The binder covers a loop-rich face of its target, a lactadherin-like protein from stony corals (Scleractinia), where exposed aromatic rings lie among charged and polar side chains. The structures and binding effects described here all come from computation, not from experimental measurement.

Target sequence: TNISGILAGDWDFSARNARLYQEDNFIRRRIGGWCAQHQDSNQWLQVDLGKIKFVTAVATQGRDKFFEHVKSYELAFSKDGHRWNHYKENGRTRILQGNCDNFTPVVNRLIRPIQARFVRFYPRTYNNICMRVEIYGCSRQKGYEKRKHQFLCMDCYRKRR

Starting minibinder, 63 residues: EPLRVRLPNGRLIFYSLRDLVIYYAILSERIAREPDGAQRDYERRARAAVEAFAREHGLSLRA

In silico complex, binder last:
């Protein structure tokens, strides 16, 4: 086995590898995860759900096989990709707790469903900005009228593809 | 069958000896270049685990 060509080649750190549980592919030189090109607060990962959905939760995970992960982050939501609303609780932008290691997923449930087509993750603290993510929710907000002061989604998942 | 290398906080799964050897080479390069800290400590532990796995199974980590 000749590893020099594999190590010398360009590796794919792009967002297309950012699926939860994505593994490294050493032959294709693709990492398990997205890693930012720069290590600062101006980086973000955007997920297009394909259409407007009711987002109820997100999950994050660090990079496969390497100790690189986002420790906290903010979310922003958009219906059109141009106008963005940061996720807030009690009138303040919520900094969500992320990962303490590279492999354990952490789920953050939103206090209410958010209508959006696009979701952005803005890393705030990290041990190198790398993440794998998943978005949970449903196509319609069923059950809201059934429980007047709670938002309920159908029992369905929408994974980012 | 996948090669399953144990770590205190999980397992590393490889689908061939070639992949294991590539990973070992990557770890060695990173350990040589990274500053001390939790990331380098993890990399050292992972490399040690790969070495132990190779010894246990009679595998060569040289390409």
């Amino acid at each position: 086995t000749n590893i020099s060509g594999i190590l010398a080649g360009d590796w794919d750190f792009s967002a297309r590898n950012a699926r939860l549980y994505q593994e490294d592919n050493f032959i294709r030189r693709r990492i398990g995860g997205w890693c930012a090109q720069h290590q600062d607060s101006n980086q973000w990962l955007q997920v297009d759900l394909g259409k407007i959905k009711f987002v109820t939760a997100v999950a994050t995970q660090g990079r496969d096989k390497f100790f690189e992960h986002v420790k906290s982050y903010e979310l922003a939501f958009s219906k059109d990709g141009h106008r963005w609303n940061h996720y807030k609780e009690n009138g303040r932008t919520r900094i969500l707790q992320g990962n303490c290691d590279n492999f354990t997923p952490v789920v953050n449930r939103l206090i209410r469903p958010i209508q959006a087509r696009f979701v952005r993750f803005y890393p705030r603290t990290y041990n190198n900005i790398c993440m794998r993510v998943e978005i949970y929710g449903c196509s319609r907000q069923k059950g809201y009228e059934k429980r007047k002061h709670q938002f309920l989604c159908m029992d369905c998942y929408r994974k980012r593809r | 069958e996948p090669l399953r290398v144990r770590l205190p906080n999980g397992r590393l799964i490889f689908y061939s000896l070639r992949d294991l050897v590539i990973y070992y080479a990557i770890l060695s390069e990173r350990i040589a270049r990274e500053p001390d800290g939790a990331q380098r400590d993890y990399e050292r532990r992972a490399r040690a685990a790969v070495e132990a796995f190779a010894r246990e199974h009679g595998l060569s980590l040289r390409a």

The binder's first helix lies across target Phe26 and Phe66, its second helix reaches target Phe67 and Glu68, and its second strand runs alongside target Lys65. All substitutions are in the binder, and each mutant is built on and compared with the current lead, initially the starting design.

## Mutant 1: Y15F

Binder Tyr15, in a loop, hydrogen-bonds to target Glu23. Y15F is predicted to destabilize the complex, and no reliable binding pose emerges. Phenylalanine keeps the ring but lacks the hydroxyl, so the missing hydrogen bond is a likely cause.

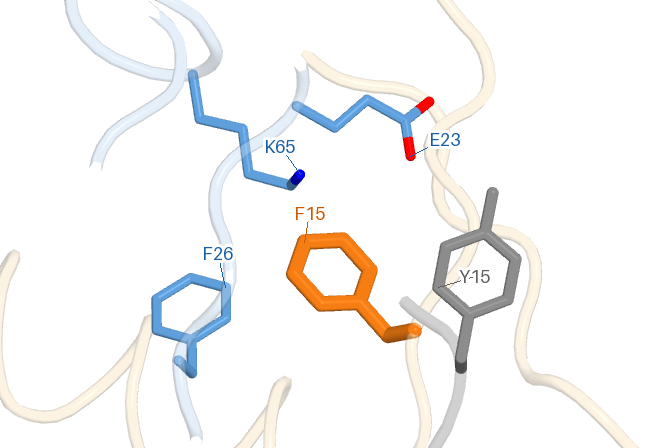
Y15F on the earlier pose near target Glu23, Phe26 and Lys65, with the old side chain gray, the new one orange and target residues blue. In every panel, a dashed line is a polar contact in that particular model; the text counts only contacts that most of the models share.

## Mutant 2: A63N

The binder's last residue, Ala63, rests against target Ile3. A63N is predicted to be damaging. The binder's placement becomes uncertain, so the contacts offer no explanation.

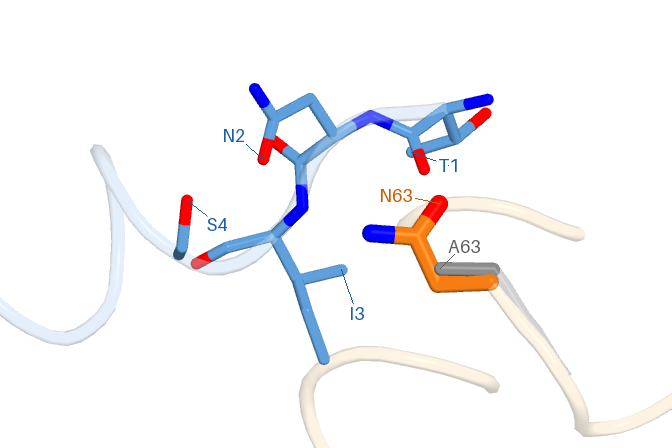
A63N on the earlier pose, near target Thr1, Asn2, Ile3 and Ser4.

## Mutant 3: R18N

Arg18, in the binder's first helix, contacts target Thr1. R18N is predicted to destabilize the complex severely, leaving no dependable pose. Asparagine is shorter, uncharged and less suited to helices, any of which could matter in this background.

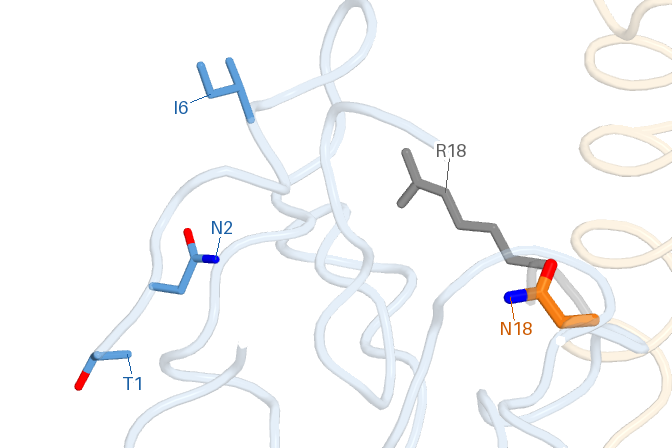
R18N near target Thr1, Asn2 and Ile6.

## Mutant 4: N9W, Y15H, R18N

Binder Asn9 lies against target Phe103, while binder Tyr15 and Arg18 meet target Glu23 and Thr1. The three substitutions together are predicted to be tolerated, with little net change, and the starting design remains the current lead.

Trp9 retains the Phe103 contact, His15 grazes target Ile27, and Asn18 makes no lasting contact. Binder Tyr42 gains target Asn102 and Phe103, which may offset the losses. Evidently the cost of R18N depends on its context.

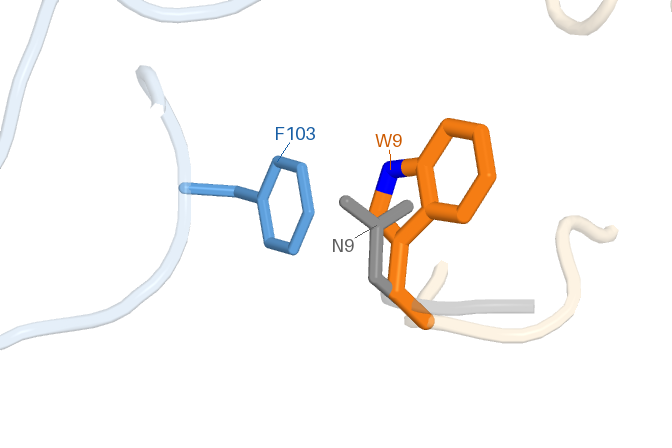
N9W beside target Phe103, with the old binder laid onto the new pose.

## Mutant 5: D19E, A38S, Q39L

In the binder's first helix, Asp19 contacts target Phe26. In the second, Ala38 touches target Phe67 and Gln39 hydrogen-bonds to target Glu68 and Asn128. This combination is predicted to stabilize the complex and becomes the current lead.

Glu19 hydrogen-bonds to the backbone of target Phe26 and lies against both Phe26 and Ile27, plausibly thanks to its extra methylene. Binder Arg18 also gains target Ile27, and binder Leu27 gains target Phe66. Ser38 loses its contact, and Leu39 rests against Glu68 without hydrogen bonds. No single substitution can take the credit.

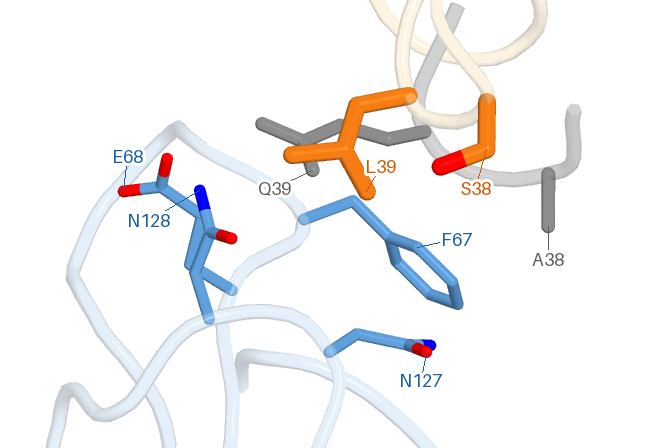
Q39L and A38S near target Phe67, Glu68, Asn127 and Asn128.

## Mutant 6: Y15N, Y23P, E43D

Binder Tyr15 bonds to target Glu23, and binder Glu43 brushes target Phe66. Binder Tyr23 nestles among target Phe26, Lys65 and Phe66 and hydrogen-bonds to the Lys65 backbone. The mutant is predicted to be highly damaging, with no settled pose. Proline is a natural suspect, since it removes a central ring and disrupts helical hydrogen bonding, though the other changes may contribute.

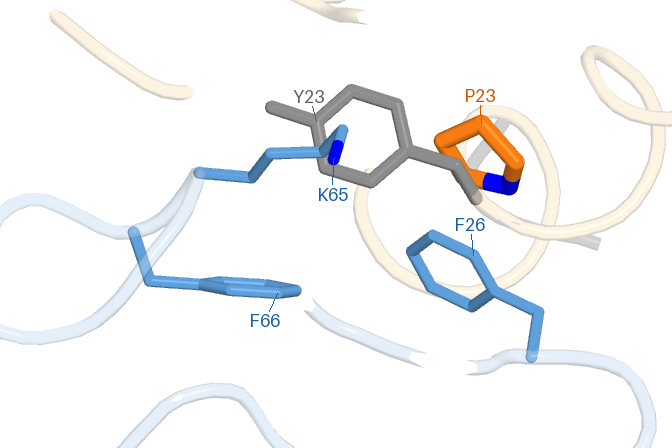
Y23P on the earlier pose, near target Phe26, Lys65 and Phe66.

## Mutant 7: E29Q, S38A, A63N

Binder Glu29, in the first helix, touches target Ile6, whereas Ser38 and Ala63 have no persistent partner in the current lead. These substitutions are predicted to be advantageous, and all three carry forward.

Ala38 regains target Phe67, suggesting that a small nonpolar group suits that ring. Gln29 and Asn63 only skim target Leu7 and Ile3, respectively, and binder Glu19 loses its backbone hydrogen bond, so the contacts explain the gain only partly. A63N, unfavorable alone earlier, is accommodated here.

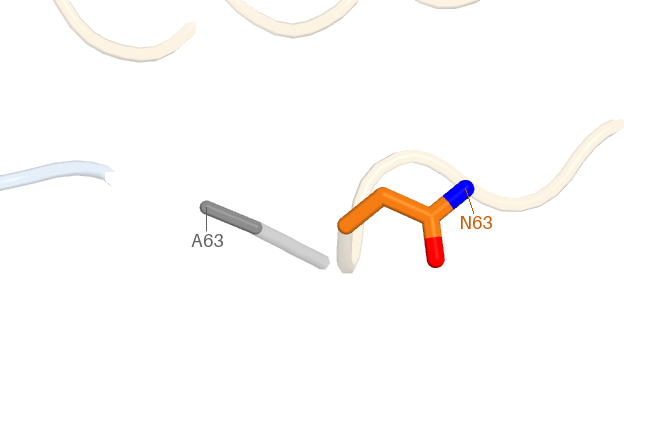
A63N, with no target residue close enough to be drawn.

## Mutant 8: E19Q, V21Q, Q29A

Along the binder's first helix, Glu19 contacts target Phe26 and Ile27, Val21 contacts target Ile3, and Gln29 grazes target Leu7. A large destabilization is predicted, and the pose is unresolved. Losing the charge at position 19 or the nonpolar side chain at 21 could be responsible.

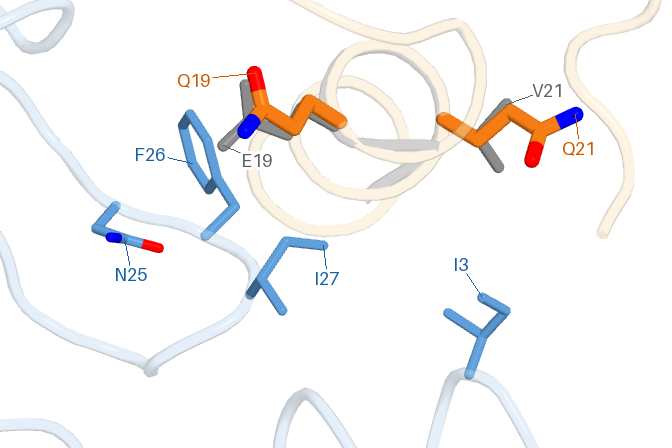
E19Q and V21Q on the earlier pose, near target Ile3, Asn25, Phe26 and Ile27.

## Mutant 9: F14R, E19A, L39A

Phe14, on the binder's second strand, lies against target Phe26 and Lys65. Binder Glu19 meets target Phe26 and Ile27, and Leu39 lightly touches target Phe67, Glu68 and Asn128. The set is predicted to destabilize the complex strongly.

Arg14 has no stable partner, Ala19 scarcely reaches its neighbors, and Ala39 contacts Phe67. Binder Leu12 and Ile13 lose target Lys65, while binder Tyr15 trades its Glu23 bond for contact with target Phe26 and Lys65. A positive charge beside that lysine may displace the strand.

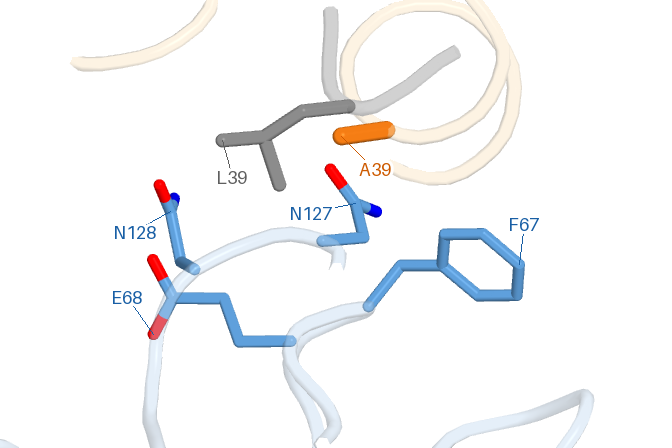
L39A near target Phe67, Glu68, Asn127 and Asn128.

## Mutant 10: L12K, E19R, L39I

Binder Leu12 leans on target Lys65, Glu19 on target Phe26 and Ile27, and Leu39 sits loosely by target Glu68. The changes are predicted to be very damaging, and the binder cannot be placed reliably. Both new positive charges might be repelled, Lys12 by target Lys65 and Arg19 by nearby target Arg28.

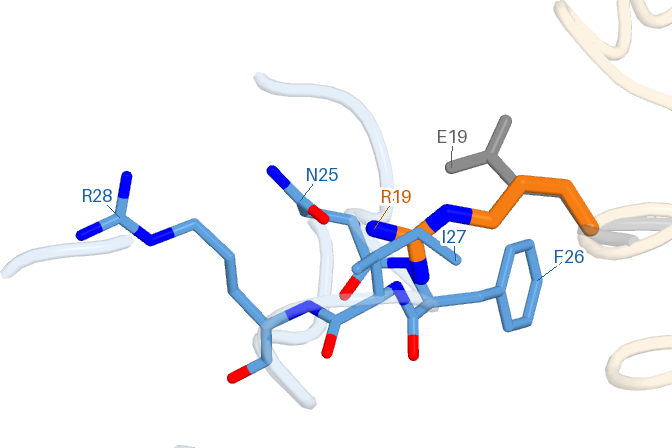
E19R on the earlier pose, near target Asn25, Phe26, Ile27 and Arg28.

## Mutant 11: Q29K, A38I, L39M

Binder Ala38 sits against target Phe67, while Gln29 and Leu39 make only glancing contacts, around target Leu7 and Glu68 respectively. This mutant is predicted to destabilize the complex markedly. No trustworthy pose results, but one possibility is that branched isoleucine crowds the space that alanine fits.

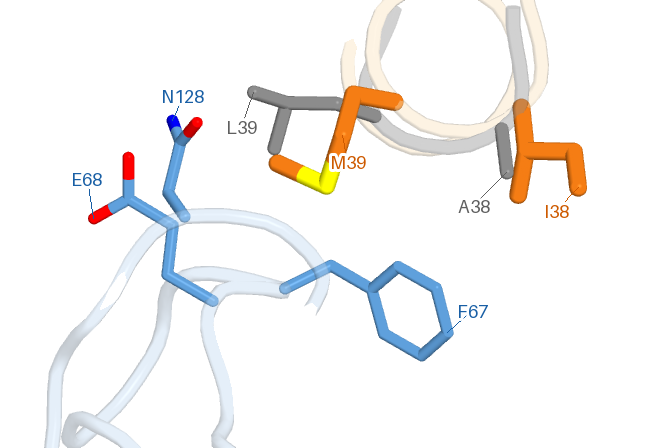
L39M and A38I on the earlier pose, near target Phe67, Glu68 and Asn128.

## Mutant 12: F14M

Binder Phe14 bridges target Phe26 and Lys65. On its own, F14M is predicted to be severely damaging, and the pose becomes uncertain. Methionine is also hydrophobic, so the site probably needs a flat, rigid ring against the target's ring and lysine chain.

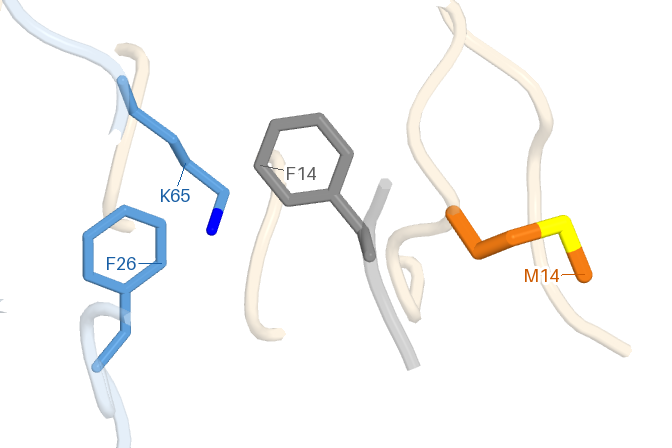
F14M near target Phe26 and Lys65.

## Mutant 13: L39R

Binder Leu39 makes only faint contact with target Phe67, Glu68 and Asn128. L39R is predicted to stabilize the complex, making this mutant the current lead.

Arg39 lies along Phe67 and Glu68 and hydrogen-bonds to target Asn127, and binder Glu19 recovers its bond to the target Phe26 backbone. Arginine probably suits this mixed site because its long stem covers the ring while its tip reaches a polar partner. Its charge may also complement Glu68.

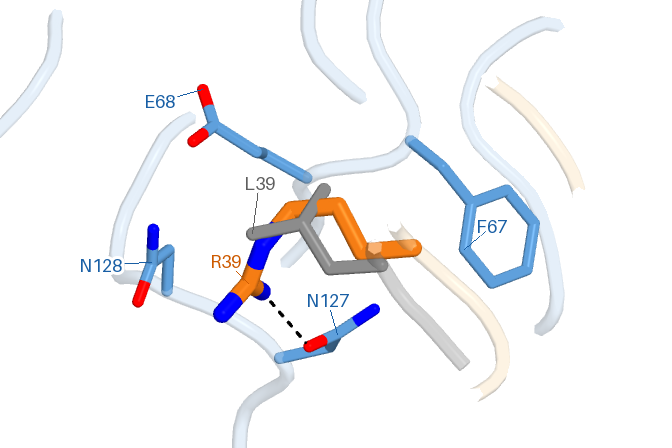
L39R near target Phe67, Glu68, Asn127 and Asn128.

## Mutant 14: I22F, I26L, R39L

In the binder's first helix, Ile22 touches target Phe26, and Ile26 fits among target Trp11, Phe26 and Phe66. Binder Arg39 bonds to target Asn127. The trio is predicted to be strongly destabilizing, with no credible pose. Reversing the previous gain probably contributes, and reshaping the two isoleucines may spoil a close hydrophobic fit.

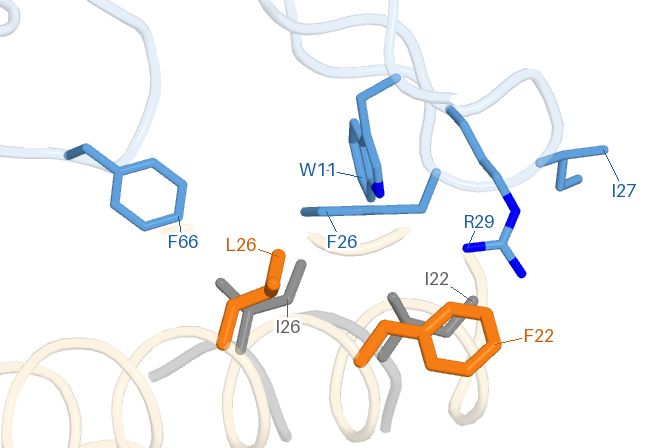
I26L and I22F near target Trp11, Phe26, Ile27, Arg29 and Phe66.

## Mutant 15: I13S, Y15F, F53Y

Binder Ile13 makes a backbone hydrogen bond to target Lys65, Tyr15 bonds to target Glu23, and Phe53 has no regular target contact. Together, the substitutions are predicted to be damaging.

Ser13 only brushes Lys65, Phe15 moves from Glu23 to Lys65, and Tyr53 stays uninvolved. Binder Leu12 and Phe14 lose their contacts, although binder Arg11 gains target Phe103. As in mutant 1, the tyrosine hydroxyl may help hold this segment in place.

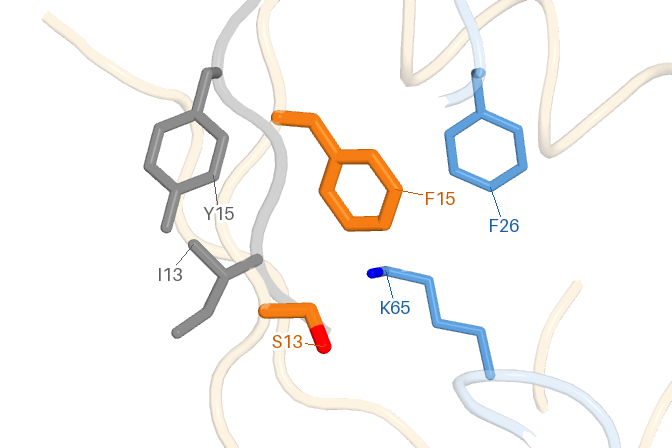
Y15F and I13S near target Phe26 and Lys65, with the old binder laid onto the new pose.

## Mutant 16: E1L, I13S, D36N

Binder Glu1 and Asp36 lie in loops without consistent target contacts, and Ile13 bonds through its backbone to target Lys65. The mutant is predicted to destabilize the complex.

Ser13 keeps that bond, and Leu1 and Asn36 remain disengaged. Elsewhere, binder Ala38 loses target Phe67 and binder Tyr42 loses target Lys65, while binder Leu27 gains target Phe66. The cause is unclear and may be indirect, perhaps because serine supports a strand less well than isoleucine.

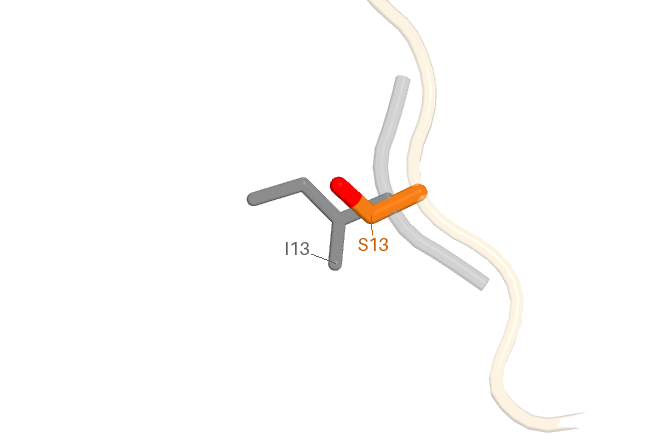
I13S, with no target residue close enough to be drawn.

## Mutant 17: N9E, R18F, R39L

Binder Asn9 grazes target Phe103, Arg18 contacts target Ile27, and Arg39 engages target Phe67, Glu68 and Asn127. These changes are predicted to do substantial damage.

Glu9 still grazes Phe103, Phe18 finds no lasting partner, and Leu39 keeps only Glu68. Binder Glu19 loses its backbone bond and target Ile27, and binder Ala38 loses Phe67. Replacing both arginines appears to loosen both helices' hold on the target.

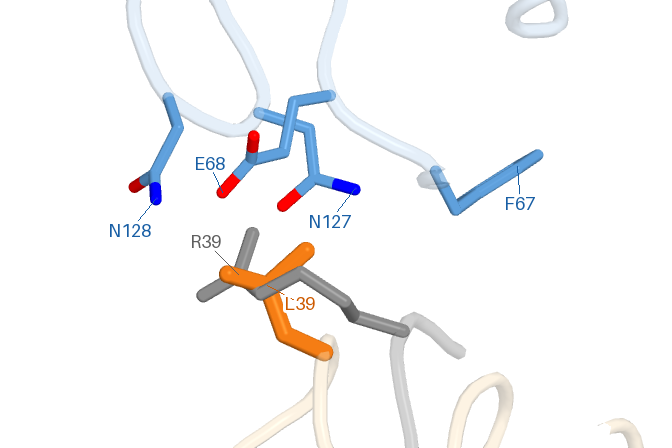
R39L near target Phe67, Glu68, Asn127 and Asn128.

## Mutant 18: E19D, Y23M, Y42W

Binder Glu19 and Tyr23 hydrogen-bond to the backbones of target Phe26 and Lys65, respectively. Binder Tyr42, in the second helix, spans target Lys65, Phe66, Phe67 and Asn102. The combination is predicted to destabilize the complex greatly, leaving the pose undetermined. Aspartate shortens the reach, methionine removes a ring and hydroxyl, and tryptophan adds bulk, but their effects cannot be separated.

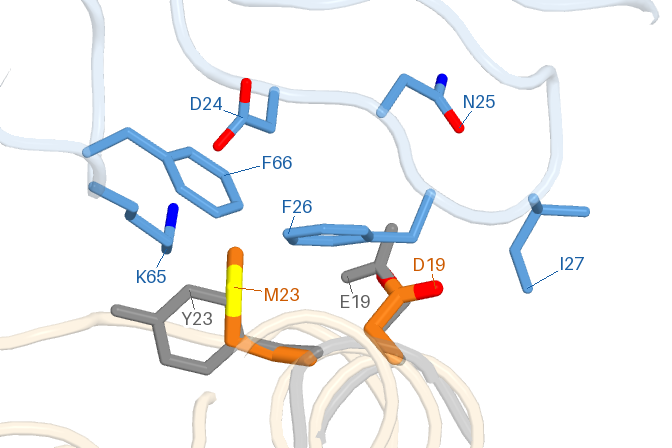
E19D and Y23M on the earlier pose, near target Asp24 through Ile27, Lys65 and Phe66.

## What the target asks of a binder

The best design is mutant 13, which differs from the start by D19E, E29Q, Q39R and A63N. It is predicted to form a much more stable complex, with a confidently modelled interface.

Final sequence: EPLRVRLPNGRLIFYSLRELVIYYAILSQRIAREPDGARRDYERRARAAVEAFAREHGLSLRN

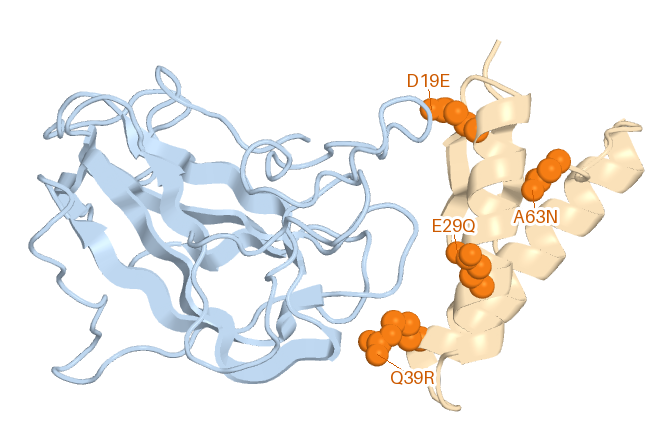
The final complex, with the target pale blue, the binder pale orange and side chains that differ from the start as orange spheres.

The predictions favor closely fitted hydrophobic coverage of target Phe26, Lys65, Phe66 and Phe67. The binder supplies rings at positions 14, 23 and 42, aliphatic side chains at 12, 22 and 26, and a small alanine at 38. Of these, only Phe14 is tested in isolation.

Around that core, the models favor polar groups with enough reach: binder Tyr15 to target Glu23, Glu19 to the target Phe26 backbone, and Arg39 to target Asn127. The binder also retains Arg18 against target Ile27, the Ile13 backbone bond to target Lys65, and a salt bridge from Arg30 to target Glu68.

Single substitutions argue against losing the ring at binder position 14 or the hydroxyl at 15. Combined ones suggest, less firmly, avoiding proline in the first helix, added bulk at 22, 38 or 42, and positive charge at 12, 14 or 19.